# Nanobody swaps against a Panacea domain-containing protein

The target is a Panacea domain-containing protein from Bacillales.

Target sequence: MIMVDNWKGGFYMLSVYTIAKYFLARSVPDSEQAITPLKLQKLVYYAQAWHYTLFNKQLFDEEIEAWVHGPVCPPLYNYYRNYGFEVIKKPRESKEIIKLIGSNKSTKALLEFVWDLYGRHTGKELEDLTHREDPWKKARKNTGDYEHSNNVITLESMKTYYKRSLKGVK

Starting nanobody, numbered sequentially rather than by an antibody scheme: EVQLVESGGGLVQPGGSLRLSCAASGGTSSSAYTGWFRQAPGKEREFVAAIKTSRGSTAYADSVKGRFTISADNSKNTAYLQMNSLKPEDTAVYYCAKLSPYFHHDWGQGTLVTVSS

Backbone model:
């Protein structure tokens, strides 16, 4: 099911479920490009973070929280919870999702960029990467290392951190 | 070790055109992406356009869509930014980059574009 959330700021906003299903449609289950629920959460996080950083517009409206195992979109977590730690199957509507995303060239290019950067890493590797980055770390300030948190990782926190790579330092 | 050299900047009147080039040489870069960024005085560096050189997929910032075109010539290891219908707000130092997943982008030294009557 493909969902467009709402018209905001002169553009249509995709749902996190559509973005997630795009990555699943690109996945290759019996390979390093397989996607577990943990990996899926990190992929949609990076898609939102880079979209906001590069285009000053959010890709989807759903919020990201700073959980113990890294950034998580809670409604997306609930949607795929029955997979546990297992690889998620490609969606039946993969062709339709690829066509929908492809109709917006900049969105497609951004999601390809995220996939090329992160798609061959495991969910654990991506979790470890997010733990070293300011957006998750700052949202966890004053929270114990193993303590659950619903603290929101804001779009501005994402942009502040990821645009540093664009200044030619670090 | 990859060295990027931008060229093609200069002074141009509003409505004019310029073509920027980004020639890559030396080193080993596995990045499939070449991007153009710009930085106006007192502002932060901002994204302009990117191309995946192996497939030709492109993305543009909203402020330049329809006016700028990014392309690549893989035989010359060169990316281009064709800038048409230039406006004073396009005035900036333009940088090309080979994009990397972990903050280790390769950057050129930049080329100045001034749009002024």
């Amino acid at each position: 099911m493909i969902m467009v959330d709402n018209w905001k700021g002169g553009f249509y906003m995709l749902s996190v479920y559509t973005i997630a299903k795009y990555f699943l449609a690109r996945s290759v289950p019996d390979s390093e490009q397989a996607i577990t629920p943990l990996k899926l959460q990190k992929l949609v996080y990076y898609a939102q973070a880079w979209h906001y950083t590069l285009f000053n517009k959010q890709l989807f409206d759903e919020e990201i929280e700073a959980w113990v195992h890294g950034p998580v979109c809670p409604p997306l977590y609930n949607y795929y919870r029955n997979y546990g730690f297992e690889v998620i199957k490609k969606p039946r509507e993969s062709k339709e999702i690829i066509k929908l995303i492809g109709s917006n060239k900049s969105t497609k290019a951004l999601l390809e960029f995220v996939w090329d950067l992160y798609g061959r890493h495991t969910g654990k590797e991506l979790e470890d990467l997010t733990h070293r980055e300011d957006p998750w770390k700052k949202a966890r300030k004053n929270t114990g290392d193993y303590e659950h948190s619903n603290n929101v990782i804001t779009l501005e926190s994402m942009k502040t951190y990821y645009k540093r790579s664009l200044k030619g330092v670090k | 070790e990859v060295q990027l050299v931008e060229s093609g900047g200069g002074l141009v009147q509003p409505g004019g055109s310029l073509r920027l080039s980004c020639a890559a040489s030396g080193g080993t870069s596995s990045s499939a992406y070449t991007g153009w960024f710009r930085q106006a005085p007192g502002k932060e560096r901002e994204f302009v356009a990117a191309i995946k050189t192996s497939r030709g997929s492109t993305a543009y910032a909203d402020s330049v869509k329809g006016r700028f075109t990014i392309s690549a010539d893989n035989s010359k290891n060169t990316a281009y930014l064709q800038m048409n219908s230039l406006k004073p707000e396009d005035t900036a130092v333009y940088y090309c980059a080979k994009l990397s997943p972990y903050f280790h982008h390769d950057w050129g030294q930049g080329t100045l574009v001034t749009v002024s009557s």

All structures and binding outcomes here are computed predictions, not measurements.

## Design 1: A59Q

The binder's Ala59, in CDR2, rests against the target's Ser106. With A59Q under evaluation, the result is a far looser predicted binder than the starting design.

The variant cannot be placed reliably on the target. Glutamine may be too long for the space alanine occupies.

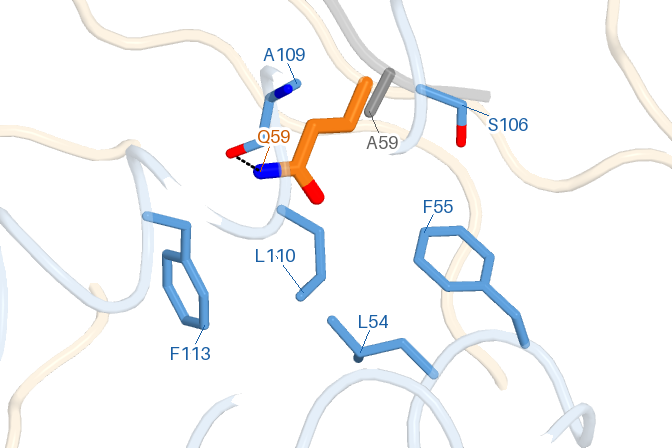
A59Q, with the old side chain gray, the new one orange and target residues, including Phe55, Ser106 and Ala109, blue. The close-ups each come from a single predicted structure, whose polar contacts are dashed; the discussion ignores those that don't recur across predictions.

## Design 2: Y33G and Y102L

In CDR1, the binder's Tyr33 lies against target Phe113 and Asp116, hydrogen bonding to Asp116 and the backbone of Glu112 and Phe113. In CDR3, Tyr102 hydrogen bonds to target His121 and touches Leu129. The Y33G and Y102L form is predicted to grip the target far less tightly.

No dependable pose emerges. Each swap removes a ring and a hydroxyl, so either could be responsible.

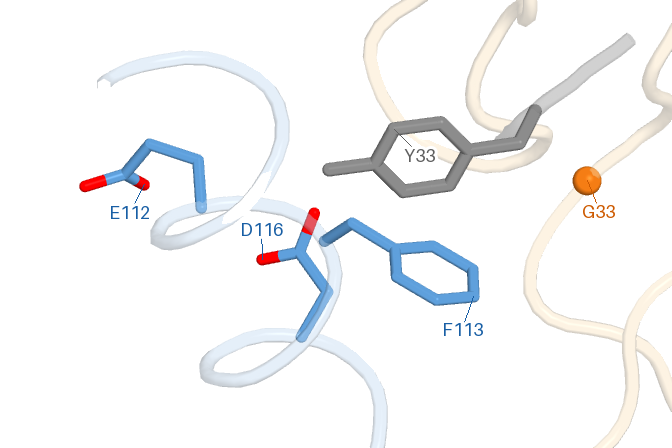
Y33G beside target Glu112, Phe113 and Asp116.

## Design 3: Y33Q and L99M

The binder's Tyr33 and its CDR3 residue Leu99 both lean on target Phe113. Computationally, the binder carrying Y33Q and L99M binds very unfavorably compared with the start.

Its placement is uncertain. Two flexible chains may cover Phe113 poorly, though their effects cannot be separated.

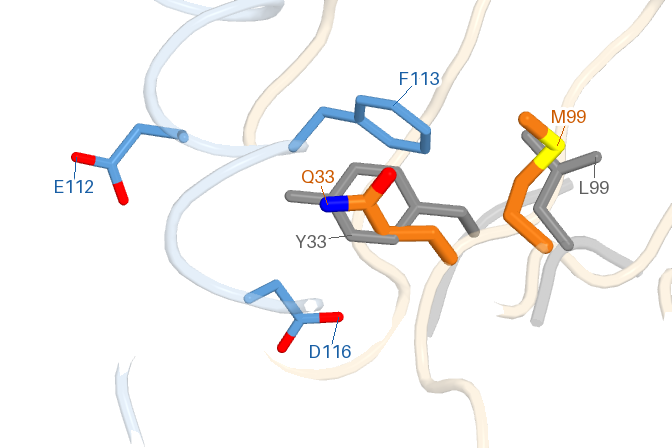
Y33Q and L99M near target Glu112, Phe113 and Asp116.

## Design 4: Y102F and H105Q

In CDR3, Tyr102 meets target His121 and Leu129, while His105 touches and hydrogen bonds to target Ser165. Under Y102F and H105Q, predicted binding is worse.

The new contacts are unresolved. Losing the tyrosine hydroxyl, the histidine ring or both could account for the drop.

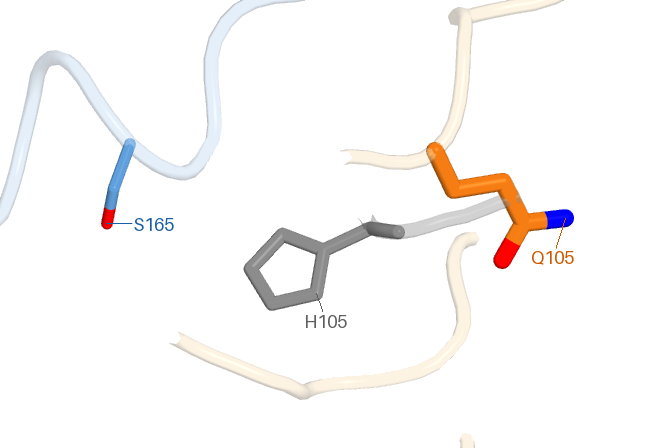
H105Q beside target Ser165.

## Design 5: Y33D

This swap alters only the binder's Tyr33, which touches target Glu112, Phe113 and Asp116. Once Y33D is in the sequence, affinity is expected to be far lower.

There is no trustworthy pose to inspect. Aspartate lacks the ring and would probably be repelled by the two acidic target residues.

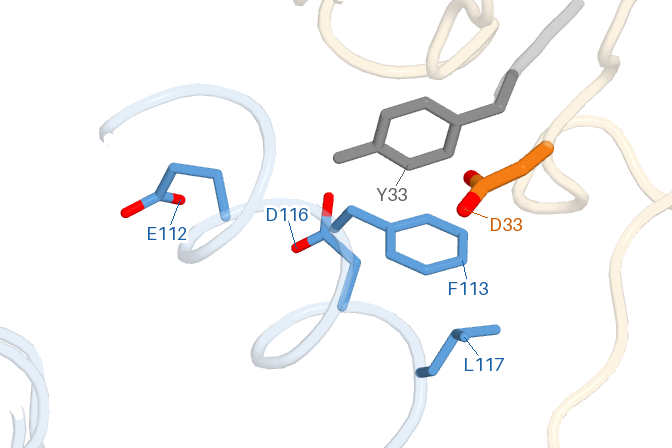
Y33D with target Glu112, Phe113, Asp116 and Leu117.

## Design 6: K52R

The binder's Lys52, in CDR2, forms a salt bridge with target Asp116. Evaluating K52R gives a predicted binder about as tight as the start, which remains the best design so far.

Arg52 makes the same bridge, suggesting that either positive side chain serves.

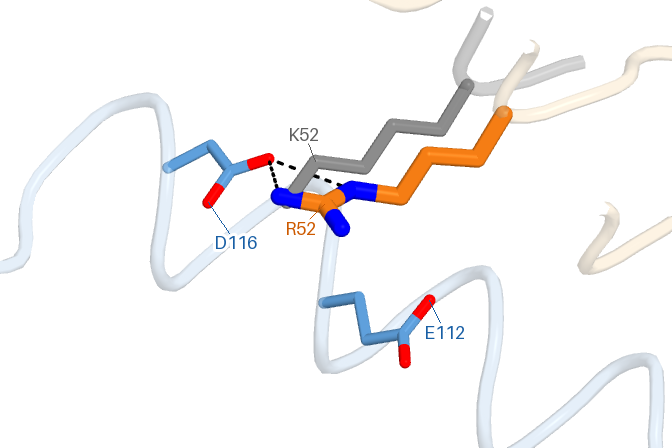
K52R near target Glu112 and Asp116.

## Design 7: H105Q

The binder's His105, which rests on and hydrogen bonds to target Ser165, now changes alone. The H105Q form is modelled as gripping less tightly.

Its pose is unreliable. Glutamine can also hydrogen bond, so the missing ring may be what matters. This swap could also explain the loss in design 4.

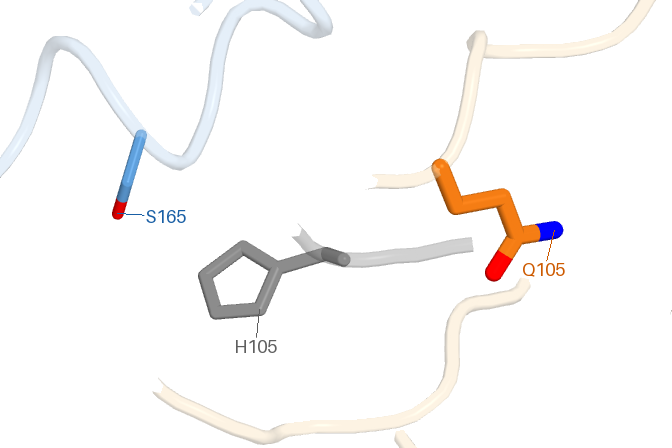
H105Q, laid onto the earlier design's pose, beside target Ser165.

## Design 8: H105F

The same binder histidine, next to target Ser165, becomes phenylalanine. Computationally, the binder carrying H105F binds favorably compared with the start, and the swap is carried forward.

Phe105 gives up the hydrogen bond but lies against both Ser165 and Leu166 of the target, suggesting that a nonpolar ring suits this patch. Elsewhere, the binder's Leu99 and Phe103 replace Pro101 against target Leu117, and its Tyr60 backbone hydrogen bonds to target Ser106.

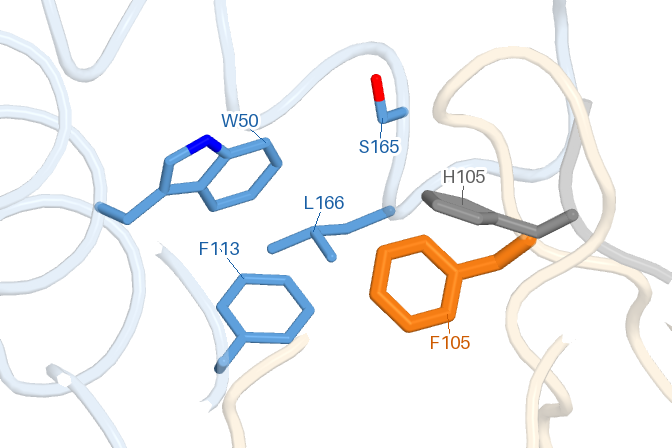
H105F among target Trp50, Phe113, Ser165 and Leu166.

## Design 9: Y33K

The binder's Tyr33 still covers target Phe113 and hydrogen bonds to Asp116. Under Y33K, predicted binding is far worse than for the best design so far.

No convincing pose is found. Although lysine complements the nearby acids, charge apparently cannot stand in for an aromatic face.

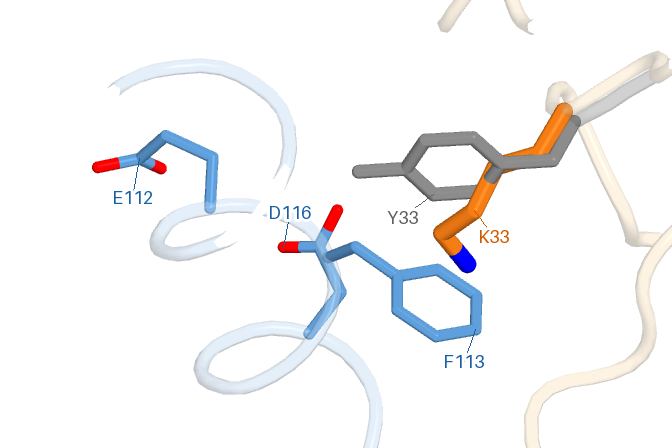
Y33K beside target Glu112, Phe113 and Asp116.

## Design 10: L99I

The binder's Leu99 now sits against target Leu117. Once L99I is in the sequence, affinity is expected to be higher, and the swap is kept.

Ile99 only grazes Leu117, so its own contacts do not explain the gain. Its branching near the backbone may reposition the binder, whose Pro101, Ala50 and Arg45 gain contact with target Leu117, Phe113 and Leu166, respectively, while contacts with target Ser106 disappear.

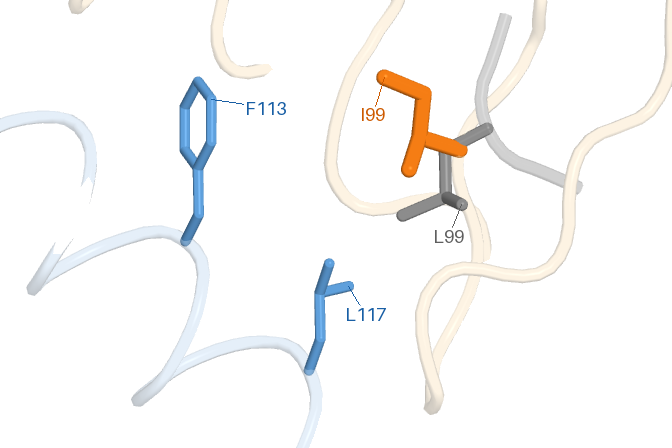
L99I near target Phe113 and Leu117.

## Design 11: F105M

In the best design so far, binder Phe105 nestles against target Trp50, Ser165 and Leu166. With F105M under evaluation, the result is a looser predicted binder.

Met105 merely brushes Ser165. Being hydrophobic seems insufficient here, and a flat, rigid ring probably fills the space better.

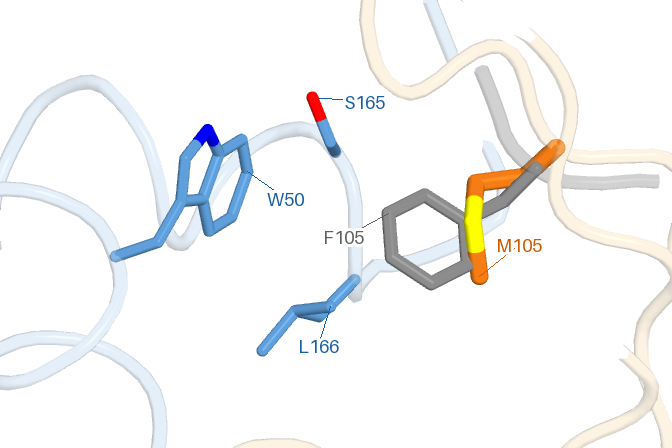
F105M with target Trp50, Ser165 and Leu166.

## Design 12: F103N

The binder's Phe103, in CDR3, sits among target Trp50, Phe113, Val114, Leu117 and Tyr118. The F103N form is predicted to grip less tightly.

Asn103 still touches Trp50 and hydrogen bonds to Tyr118 and, through its own backbone, to target Ser165. These bonds apparently fail to repay the lost hydrophobic contact, perhaps because burying an amide means stripping away its water.

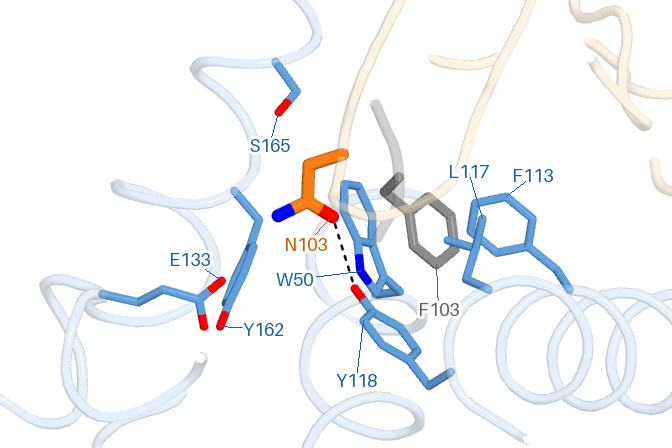
F103N among target Trp50, Phe113, Leu117, Tyr118 and Ser165.

## Design 13: K52V and F103H

Binder Lys52 pairs with target Asp116, while binder Phe103 occupies the hydrophobic pocket around target Trp50. Computationally, the binder carrying K52V and F103H binds unfavorably compared with the best design so far.

Val52 touches target Ala109 and Glu112, and binder Arg55 takes over the salt bridge. His103 contacts target Trp50, Tyr118 and Tyr162 and hydrogen bonds to Tyr118, Glu133 and, by its backbone, Ser165, but leaves Phe113 and Leu117. Either the lost charge or the more polar ring could be responsible.

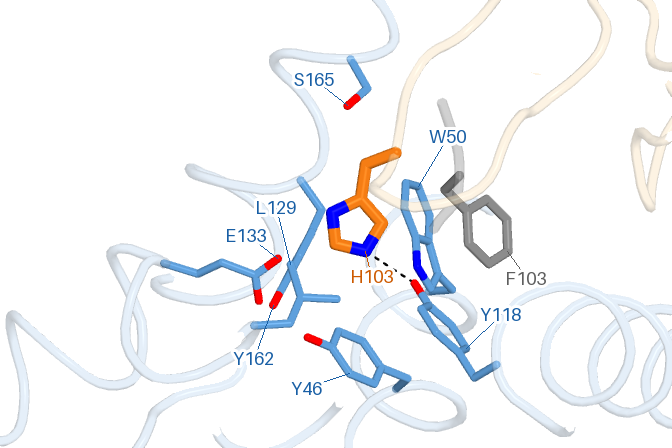
F103H among target Trp50, Tyr118, Glu133 and Tyr162.

## Design 14: Y33W

The binder's Tyr33 lies across target Phe113 and Asp116, hydrogen bonding to the latter. Under Y33W, predicted binding is better, and the swap is carried forward.

Trp33 keeps that hydrogen bond and spreads over target Ala109, Glu112 and Phe113. The larger ring probably covers more of this helix while still offering a donor. Nearby, binder Ser57 gains a hydrogen bond to target Glu112, and contacts with target Ser106 return.

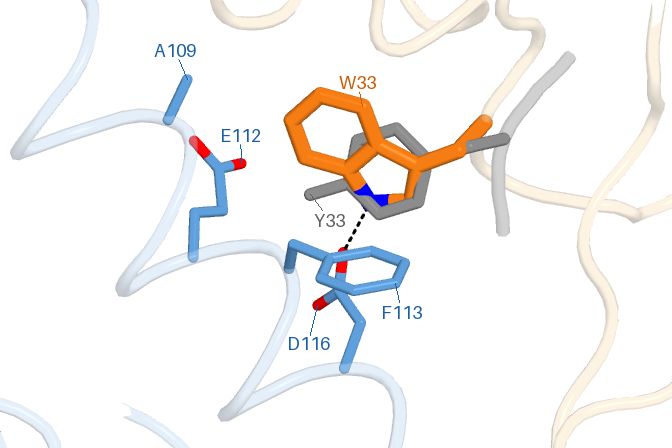
Y33W beside target Ala109, Glu112, Phe113 and Asp116.

## Design 15: K52R and F103V

Binder Lys52 bridges to target Asp116, and binder Phe103 now touches target Leu117, Tyr118 and Leu129. Once K52R and F103V are in the sequence, affinity is expected to be higher, and both are kept.

Arg52 retains the bridge and adds contact with target Glu112. Val103 fits against target Trp50, Phe113, Leu117 and Tyr118, while binder Tyr102 gains a backbone-to-backbone hydrogen bond with Leu117. A compact nonpolar residue may let CDR3 settle closer. K52R alone changed little in design 6, which points toward valine, but that background differed and F103V is not tested alone.

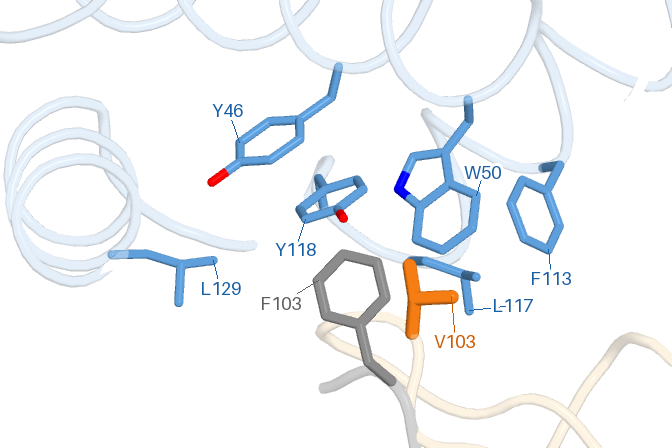
F103V among target Trp50, Phe113, Leu117 and Tyr118.

## Design 16: F105S

The binder's Phe105 rests on target Ser165 and Leu166. Evaluating F105S gives a far looser predicted binder than the best design so far.

Ser105 hardly reaches target Ser165, Leu166 and Gly168, and binder Tyr102 loses its backbone bond to target Leu117. A small polar side chain probably leaves the ring's space unfilled.

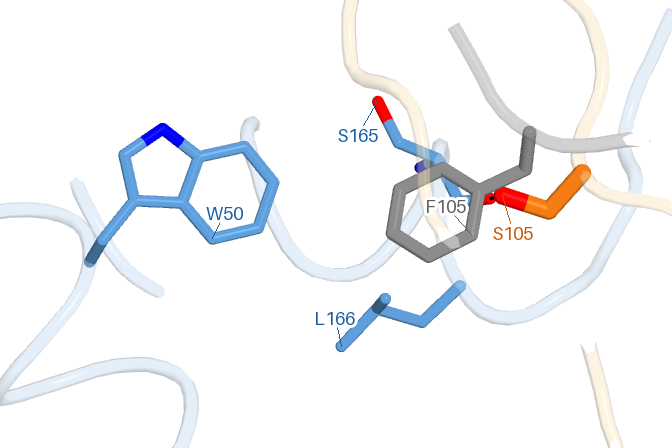
F105S near target Trp50, Ser165 and Leu166.

## The final design

Design 15 is the best overall, carrying Y33W, K52R, L99I, F103V and H105F. It is predicted to bind far better than the start, and its interface is modelled with confidence.

Final sequence: EVQLVESGGGLVQPGGSLRLSCAASGGTSSSAWTGWFRQAPGKEREFVAAIRTSRGSTAYADSVKGRFTISADNSKNTAYLQMNSLKPEDTAVYYCAKISPYVHFDWGQGTLVTVSS

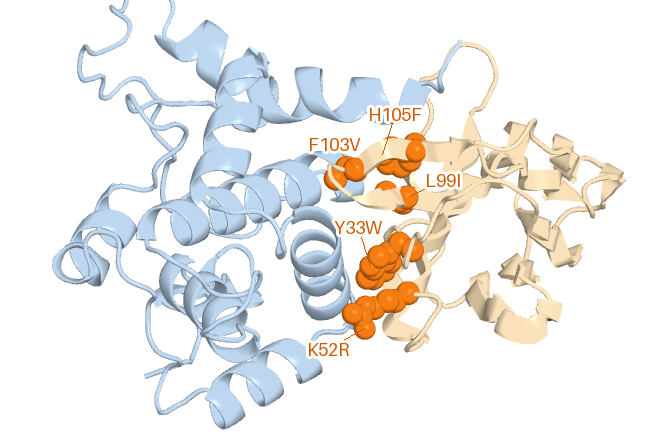
The final complex, with the target pale blue, the binder pale orange and side chains that differ from the start as orange spheres.

## What this target wants from a binder

The predictions favor a large aromatic hydrogen bond donor at binder position 33, with tryptophan the best tried, against the target helix bearing Phe113 and Asp116. Beside it, lysine or arginine at binder position 52 pairs with Asp116.

In CDR3, they favor nonpolar side chains: isoleucine at 99, valine at 103 (tested alongside Arg52) in the pocket around target Trp50, and phenylalanine at 105 against target Ser165 and Leu166. Binder Tyr102 holds target Leu117 and His121, though it is never changed alone.

The framework supplies further, untested contacts. Its Phe37, Arg45 and Trp107 meet target Leu166, its Phe47 meets target Leu54 and Phe55, and its Glu44 and Asp62 pair with target Lys163 and Lys57, respectively.

The predictions argue against losing the ring at binder position 33 or 105, placing glutamine at 59, and trading hydrophobic contact at 103 for hydrogen bonds.